# Side-chain changes in a nanobody against a ferritin-like diiron domain-containing protein

The starting design is a nanobody that lies against a helical face of a ferritin-like diiron domain-containing protein, mainly through its third binding loop, CDR3. No design here has been made or tested; all structures and binding effects are computed.

Target sequence: MKKIQDELILLLNQALRLEHAARIQYLAHAEMLKGVNAEALIERLQEIASDEEKHEKTFRTLIGDYLGGEPTMELAVTHRAQELPAILDINLKGEKEAIDFYKQIYRKIVDNKDSFPYCFEALEHGVRHIILDEEEHVAELSLLIGK

Starting design: QVQLVESGGGLVQAGDSLRLSCAASGRDFDFEVMAWFRQAPGKEREFVAAINLDDGKPYYADSVRGRFTISKDNAKNTVNLRMNSLKSEDTAIYYCAATIAFTDPLLGSPAFYLYWGQGTQVTVSS

This is the structural model for those sequences.
């Protein structure tokens, strides 16, 4: 039980690093957009960054309030891009990687329900909701790419 | 206190072979994956090879497939990278990395790895 909780804290902190990186990357990439439709695309990327900020808050609460761990202040690696096609491709790849990783965390929670008798629903719901948000980002980025 | 300690780096000539080792110590968790990444000056850290510690299955970046071999020894959580037919473009700092979960699509992502070594320099001169 202590081992499972500690492992989950490690995985959730990696998710938090991914969210920190994603939020900053979306904001920076939005500032690189130029051209006749830039304002609308900038606003869309900023909206996605706002969703990532909400995910940061959720992961911090799960780590700290529910599991008694220390939320990380670190960032995962960010990726530079200056042109719209690269911006969309890099962020779509990042969203898919986040979904794959968060599904591993989700499976860990579900498979160890008995280790979390008084916070299982918070853990399960929190991670599942974030996965749903990331799936919406994948769909949106895919539409913008035209695929 | 988890530590990953790389050894075996050095200066070699193009065409030579070199063996890197990574030893893991001080952990409360069983690692499921150990991997090697490398970083050349001015470039991002890139995936080299990974090994699933449960079944021993190796995974390689395309740039090293057929030249490099990742293996685990009989002692758990120690991995080696044998590098054959070295080229000048293999010059980099090589980092050992480890994580406690396995998923194939994430093996090449540095973000997937929870623990990192200090790195060991490999320099290949022509």

Residues are numbered sequentially along each chain, not by an antibody scheme. In CDR3, Ile100 rests against target Glu7 and Leu11, while Thr103, Leu106 and Phe112 cover a patch formed by target Glu97, Asp100, Phe101 and Gln104. Binder Ala111 and Leu114 meet target Gln14, and framework Glu44 hydrogen-bonds to target His79. Each trial modifies the working design, the best so far, and is compared with it.

## Trial 1: I100H and Y113F

In CDR3, Ile100 contacts target Glu7 and Leu11, and Tyr113 grazes target Gln14. With both changes, the nanobody is predicted to end up a far weaker binder, and the starting design stays. The variant has no reliable pose. Polar histidine may suit target Leu11 poorly, but the two changes cannot be separated.

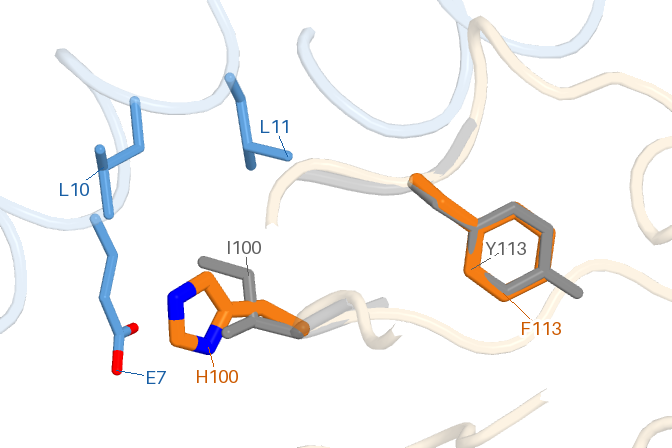
The I100H, Y113F variant is laid onto the earlier pose, with old side chains gray, new ones orange, and target Glu7, Leu10 and Leu11 blue. Dashes in these pictures mark polar contacts in a single prediction; the text goes by what most predictions agree on, which may be fewer bonds.

## Trial 2: A111F

Ala111 in CDR3 hydrogen-bonds through its backbone to target Gln14. Under A111F, the modelled interface becomes far stronger, and the variant becomes the working design. Phe111 keeps that bond and adds contacts with target Leu18, Glu97 and Phe101, although binder Glu44 loses its bond to target His79. The ring probably buries a largely nonpolar surface that alanine cannot reach.

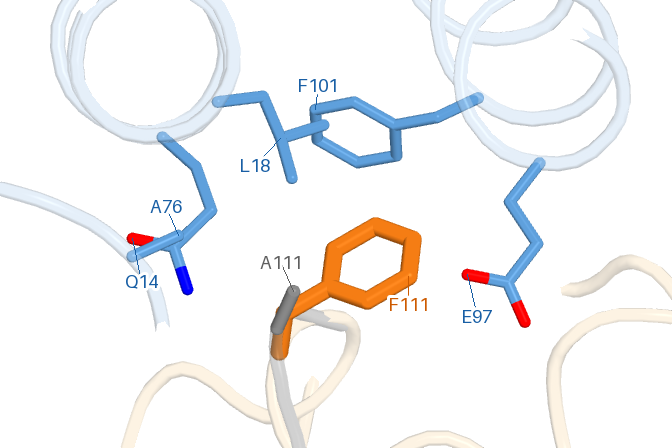
A111F is shown with target Gln14, Leu18, Ala76, Glu97 and Phe101.

## Trial 3: I100V and F112L

Binder Ile100 lies against target Glu7 and Leu11, and binder Phe112 against target Phe101. The prediction marks this pair as a worse binder, and it is dropped. Both smaller residues keep their partners, and the Val100 backbone bonds to target Lys108. Despite further gains elsewhere, target Glu97 loses a hydrogen bond from binder Ser109 and its contact with binder Phe111, which may explain the decline.

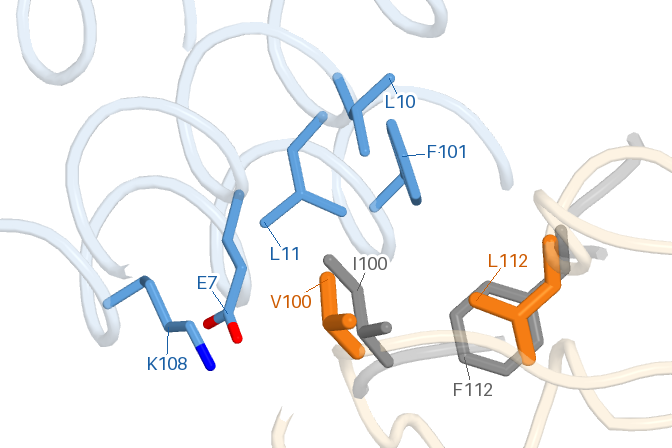
I100V and F112L are shown with target Glu7, Leu10, Leu11, Phe101 and Lys108.

## Trial 4: F112L

Binder Phe112, the neighbour of target Phe101, now changes alone. The computed verdict is impaired binding, so phenylalanine stays. Leucine still touches target Phe101, but binder Ser109 again loses its bond to target Glu97. F112L is thus unfavorable even without I100V, perhaps because an aromatic ring seats the loop better.

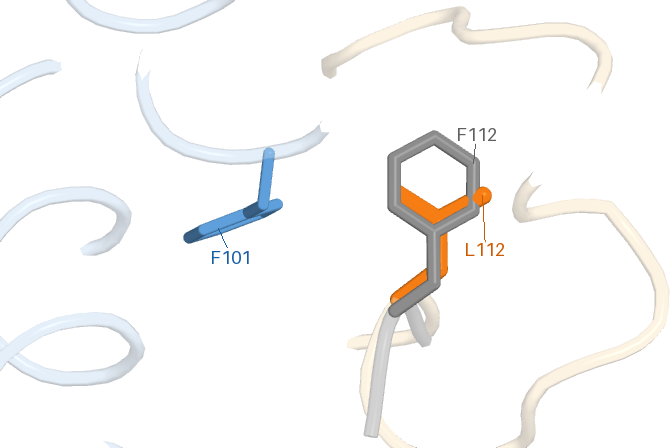
F112L is shown with target Phe101.

## Trial 5: L106M and F112N

Leu106 in CDR3 covers target Glu97, Asp100 and Phe101, sharing the last with binder Phe112. Swapping in methionine and asparagine gives a weaker predicted binder, and neither is kept. Both new residues reach target Gln104, Asn112 by a hydrogen bond, but position 112 leaves target Phe101. New polar bonds, which compete with water, may not repay the lost aromatic contact.

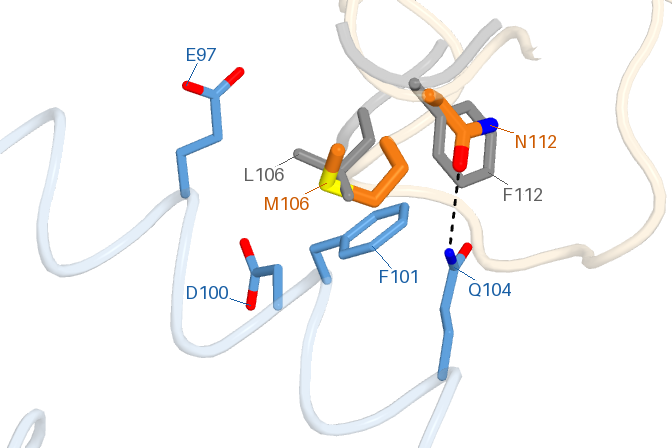
L106M and F112N are shown with target Glu97, Asp100, Phe101 and Gln104.

## Trial 6: L106D

Binder Leu106 sits among target Glu97, Asp100 and Phe101. Under L106D, the interface is expected to become far weaker, and leucine stays. The variant cannot be placed with confidence. Aspartate likely fails because it removes nonpolar surface and brings a negative charge beside two acidic target residues.

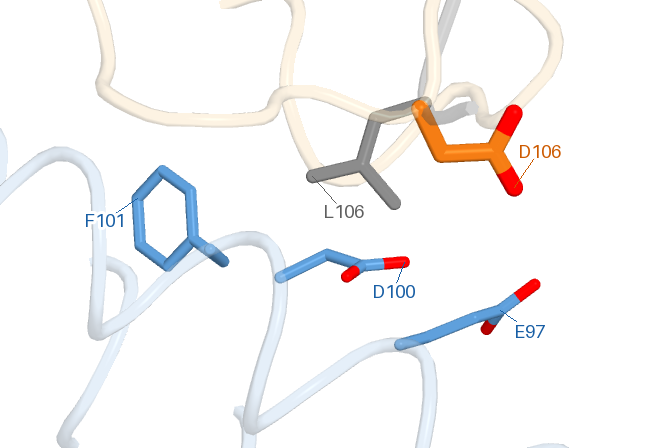
L106D is laid onto the earlier pose beside target Glu97, Asp100 and Phe101.

## Trial 7: F102P and Y113H

In CDR3, Phe102 and Tyr113 only brush target Gln104 and Gln14, respectively. The prediction points to a far worse binder, and the pair is dropped. Pro102 remains marginal and His113 has no stable contact. Elsewhere some contacts form, but binder Thr103 leaves target Gln104, and binder Ser109 and Phe111 leave target Glu97. Either original ring may support the loop's shape, or proline may distort its backbone.

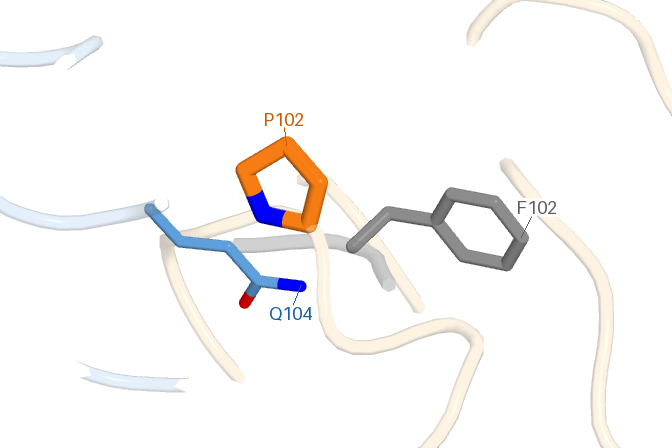
F102P is shown with target Gln104.

## Trial 8: T103R and L106F

Binder Thr103 rests on target Gln104, and binder Leu106 on target Glu97, Asp100 and Phe101. The computed verdict is greatly impaired binding, and both changes are discarded. The nanobody adopts a different pose, with Arg103 lacking a lasting partner and Phe106 against target Lys3, Asp6, Glu7 and Leu10. The original site probably cannot accommodate one or both larger side chains.

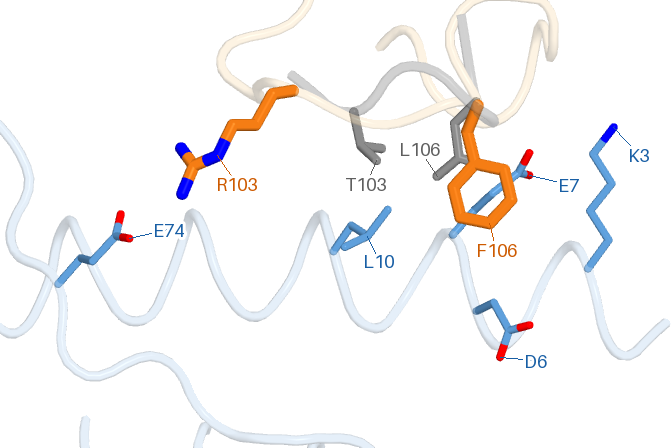
L106F and T103R are shown with target Lys3, Asp6, Glu7, Leu10 and Glu74, the old binder laid onto the new pose.

## Trial 9: L106Q and F111M

Binder Leu106 and Phe111 share target Glu97 and Phe101, and also touch target Asp100 and Leu18, respectively. With these changes, the nanobody ends up a far weaker predicted binder, and the working design stands. Gln106 merely skims target Asp100 and Gln104, while Met111 retains target Gln14, Leu18 and Glu97. Neither covers target Phe101, a plausible cause of the loss.

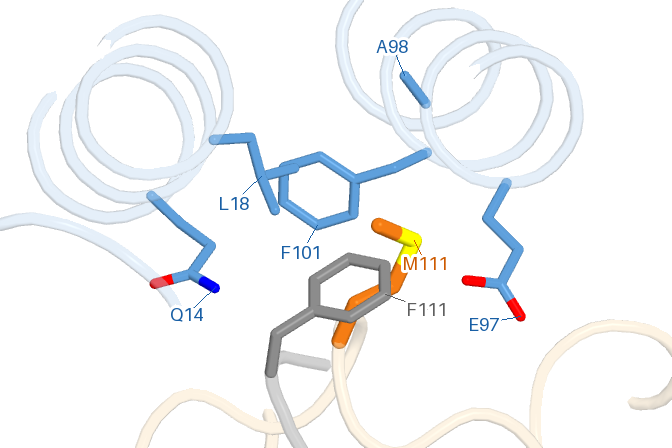
F111M is shown with target Gln14, Leu18, Glu97, Ala98 and Phe101.

## Trial 10: D30G

Asp30, in the binder's CDR1 loop, forms a salt bridge with target Lys3. Under D30G, the modelled interface is about as strong as before, and the change is not adopted. Glycine only grazes target Lys3 and Glu7. The salt bridge apparently contributes little, as is common for charge pairs exposed to water.

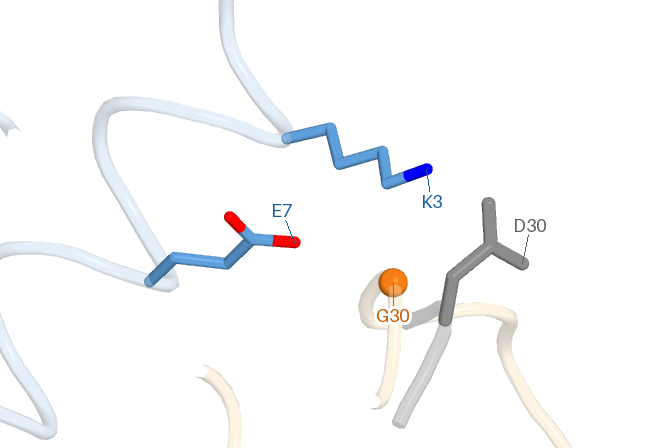
D30G is shown with target Lys3 and Glu7.

## Trial 11: T103I and L106I

Binder Thr103 contacts target Gln104, beside binder Leu106 on target Glu97, Asp100 and Phe101. The variant is predicted to be a far worse binder and is set aside. Ile103 spreads across target Asp100, Phe101 and Gln104, but Ile106 keeps only Glu97. Binder Phe111 loses target Glu97 and Phe101, suggesting that the gains at position 103 cannot offset a disturbed central cluster.

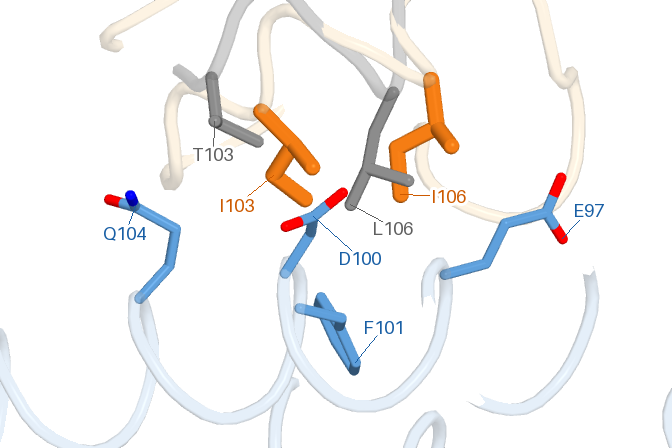
L106I and T103I are shown with target Glu97, Asp100, Phe101 and Gln104.

## Trial 12: D30H

Histidine replaces binder Asp30, the salt-bridge partner of target Lys3. The computed verdict is roughly equivalent binding, so aspartate stays. His30 makes only glancing contact with target Lys3 and Glu7, again suggesting that the charge is dispensable.

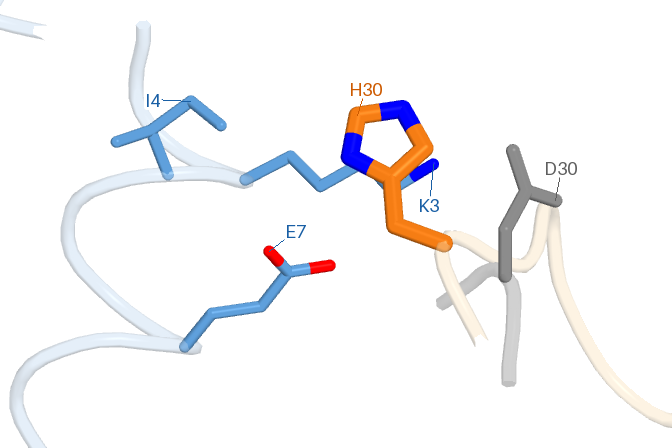
D30H is shown with target Lys3, Ile4 and Glu7.

## Trial 13: T103H

Binder Thr103 lies against target Gln104. Swapping in histidine leaves a far weaker predicted binder, and threonine is retained. His103 touches target Asp100 and Gln104 and hydrogen-bonds to the latter, while binder Pro105 loses target Asp100. The ring may crowd the loop, though the contacts alone do not explain so large a loss.

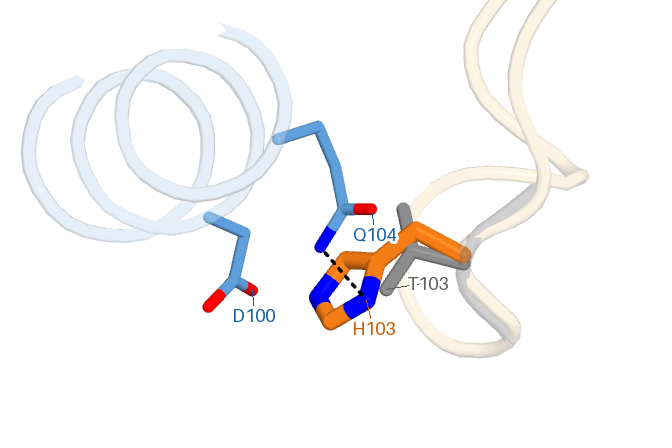
T103H is shown with target Asp100 and Gln104.

## Trial 14: D28T and D30S

In CDR1, Asp28 brushes target Lys3, and Asp30 pairs with its charge. Under both changes, the interface is expected to be about as strong as before, and neither is carried forward. Thr28 has no persistent contact, while Ser30 hydrogen-bonds to target Lys3 and Glu7. This edge of the interface appears tolerant.

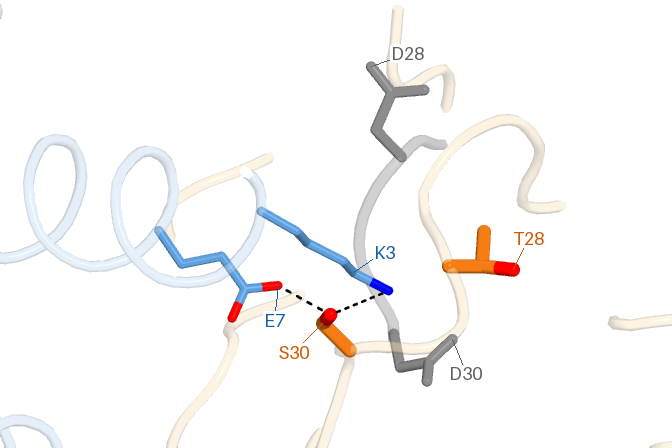
D30S and D28T are shown with target Lys3 and Glu7.

## Trial 15: L106I

Binder Leu106, on target Glu97, Asp100 and Phe101, is replaced by its isomer. The prediction indicates a far worse binder, so leucine remains. Ile106 loses target Asp100, binder Ser109 loses target Glu97, and binder Phe111 shifts from target Glu97 and Phe101 toward Gln14 and Arg17. Branching closer to the backbone probably disrupts the loop's fit, and could also account for trial 11.

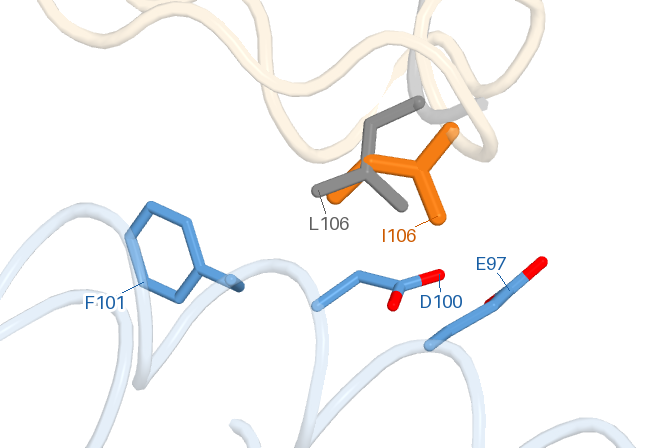
L106I is shown with target Glu97, Asp100 and Phe101.

## Trial 16: D30S and A101I

Binder Asp30 pairs with target Lys3, while Ala101 in CDR3 scarcely reaches target Gln104. The computed verdict is improved binding, and both changes enter the working design. Ser30 hydrogen-bonds to target Lys3, and Ile101 fits against target Leu11, Phe101 and Gln104. Since earlier variants at position 30 are about neutral, the added nonpolar contact is the likelier cause, although A101I is not tried alone.

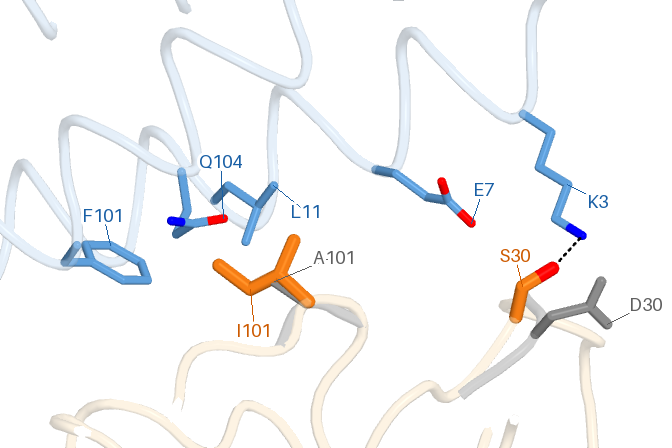
A101I and D30S are shown with target Lys3, Glu7, Leu11, Phe101 and Gln104.

## The design with D30S, A101I and A111F

The best design overall carries these three changes. It has a confidently modelled interface and is predicted to bind far better than the starting design.

Final design: QVQLVESGGGLVQAGDSLRLSCAASGRDFSFEVMAWFRQAPGKEREFVAAINLDDGKPYYADSVRGRFTISKDNAKNTVNLRMNSLKSEDTAIYYCAATIIFTDPLLGSPFFYLYWGQGTQVTVSS

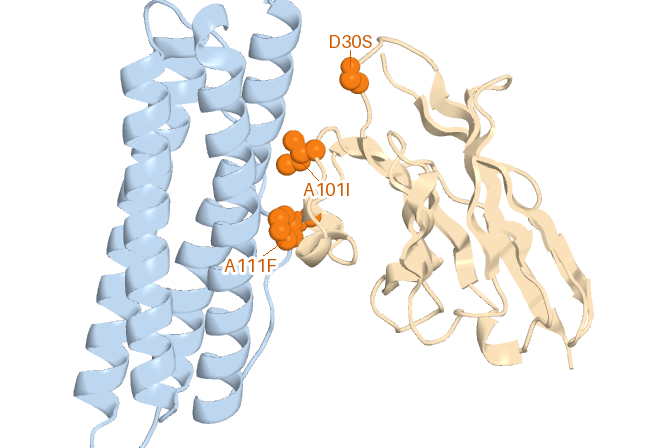
The final complex shows the target in pale blue and the binder in pale orange, with D30S, A101I and A111F as orange spheres.

## What the target wants from a binder

The predictions favor nonpolar CDR3 side chains gathered around target Phe101 and extending to target Leu11 and Leu18. On the binder, this means phenylalanine at 111 and 112, leucine at 106 and probably isoleucine at 101. The favored designs also keep Ile100, a compact Thr103 against target Gln104, and the hydrogen bond from Ser109 to target Glu97. Binder position 30 accepts varied side chains and needs no salt bridge.

The predictions disfavor aspartate or even isoleucine at binder position 106, histidine at 103 and leucine at 112. Changes to binder Ile100, Phe102 and Tyr113 also warrant caution, though they are tried only in pairs. Extra hydrogen bonds do not appear to compensate for disturbing the close fit around target Phe101.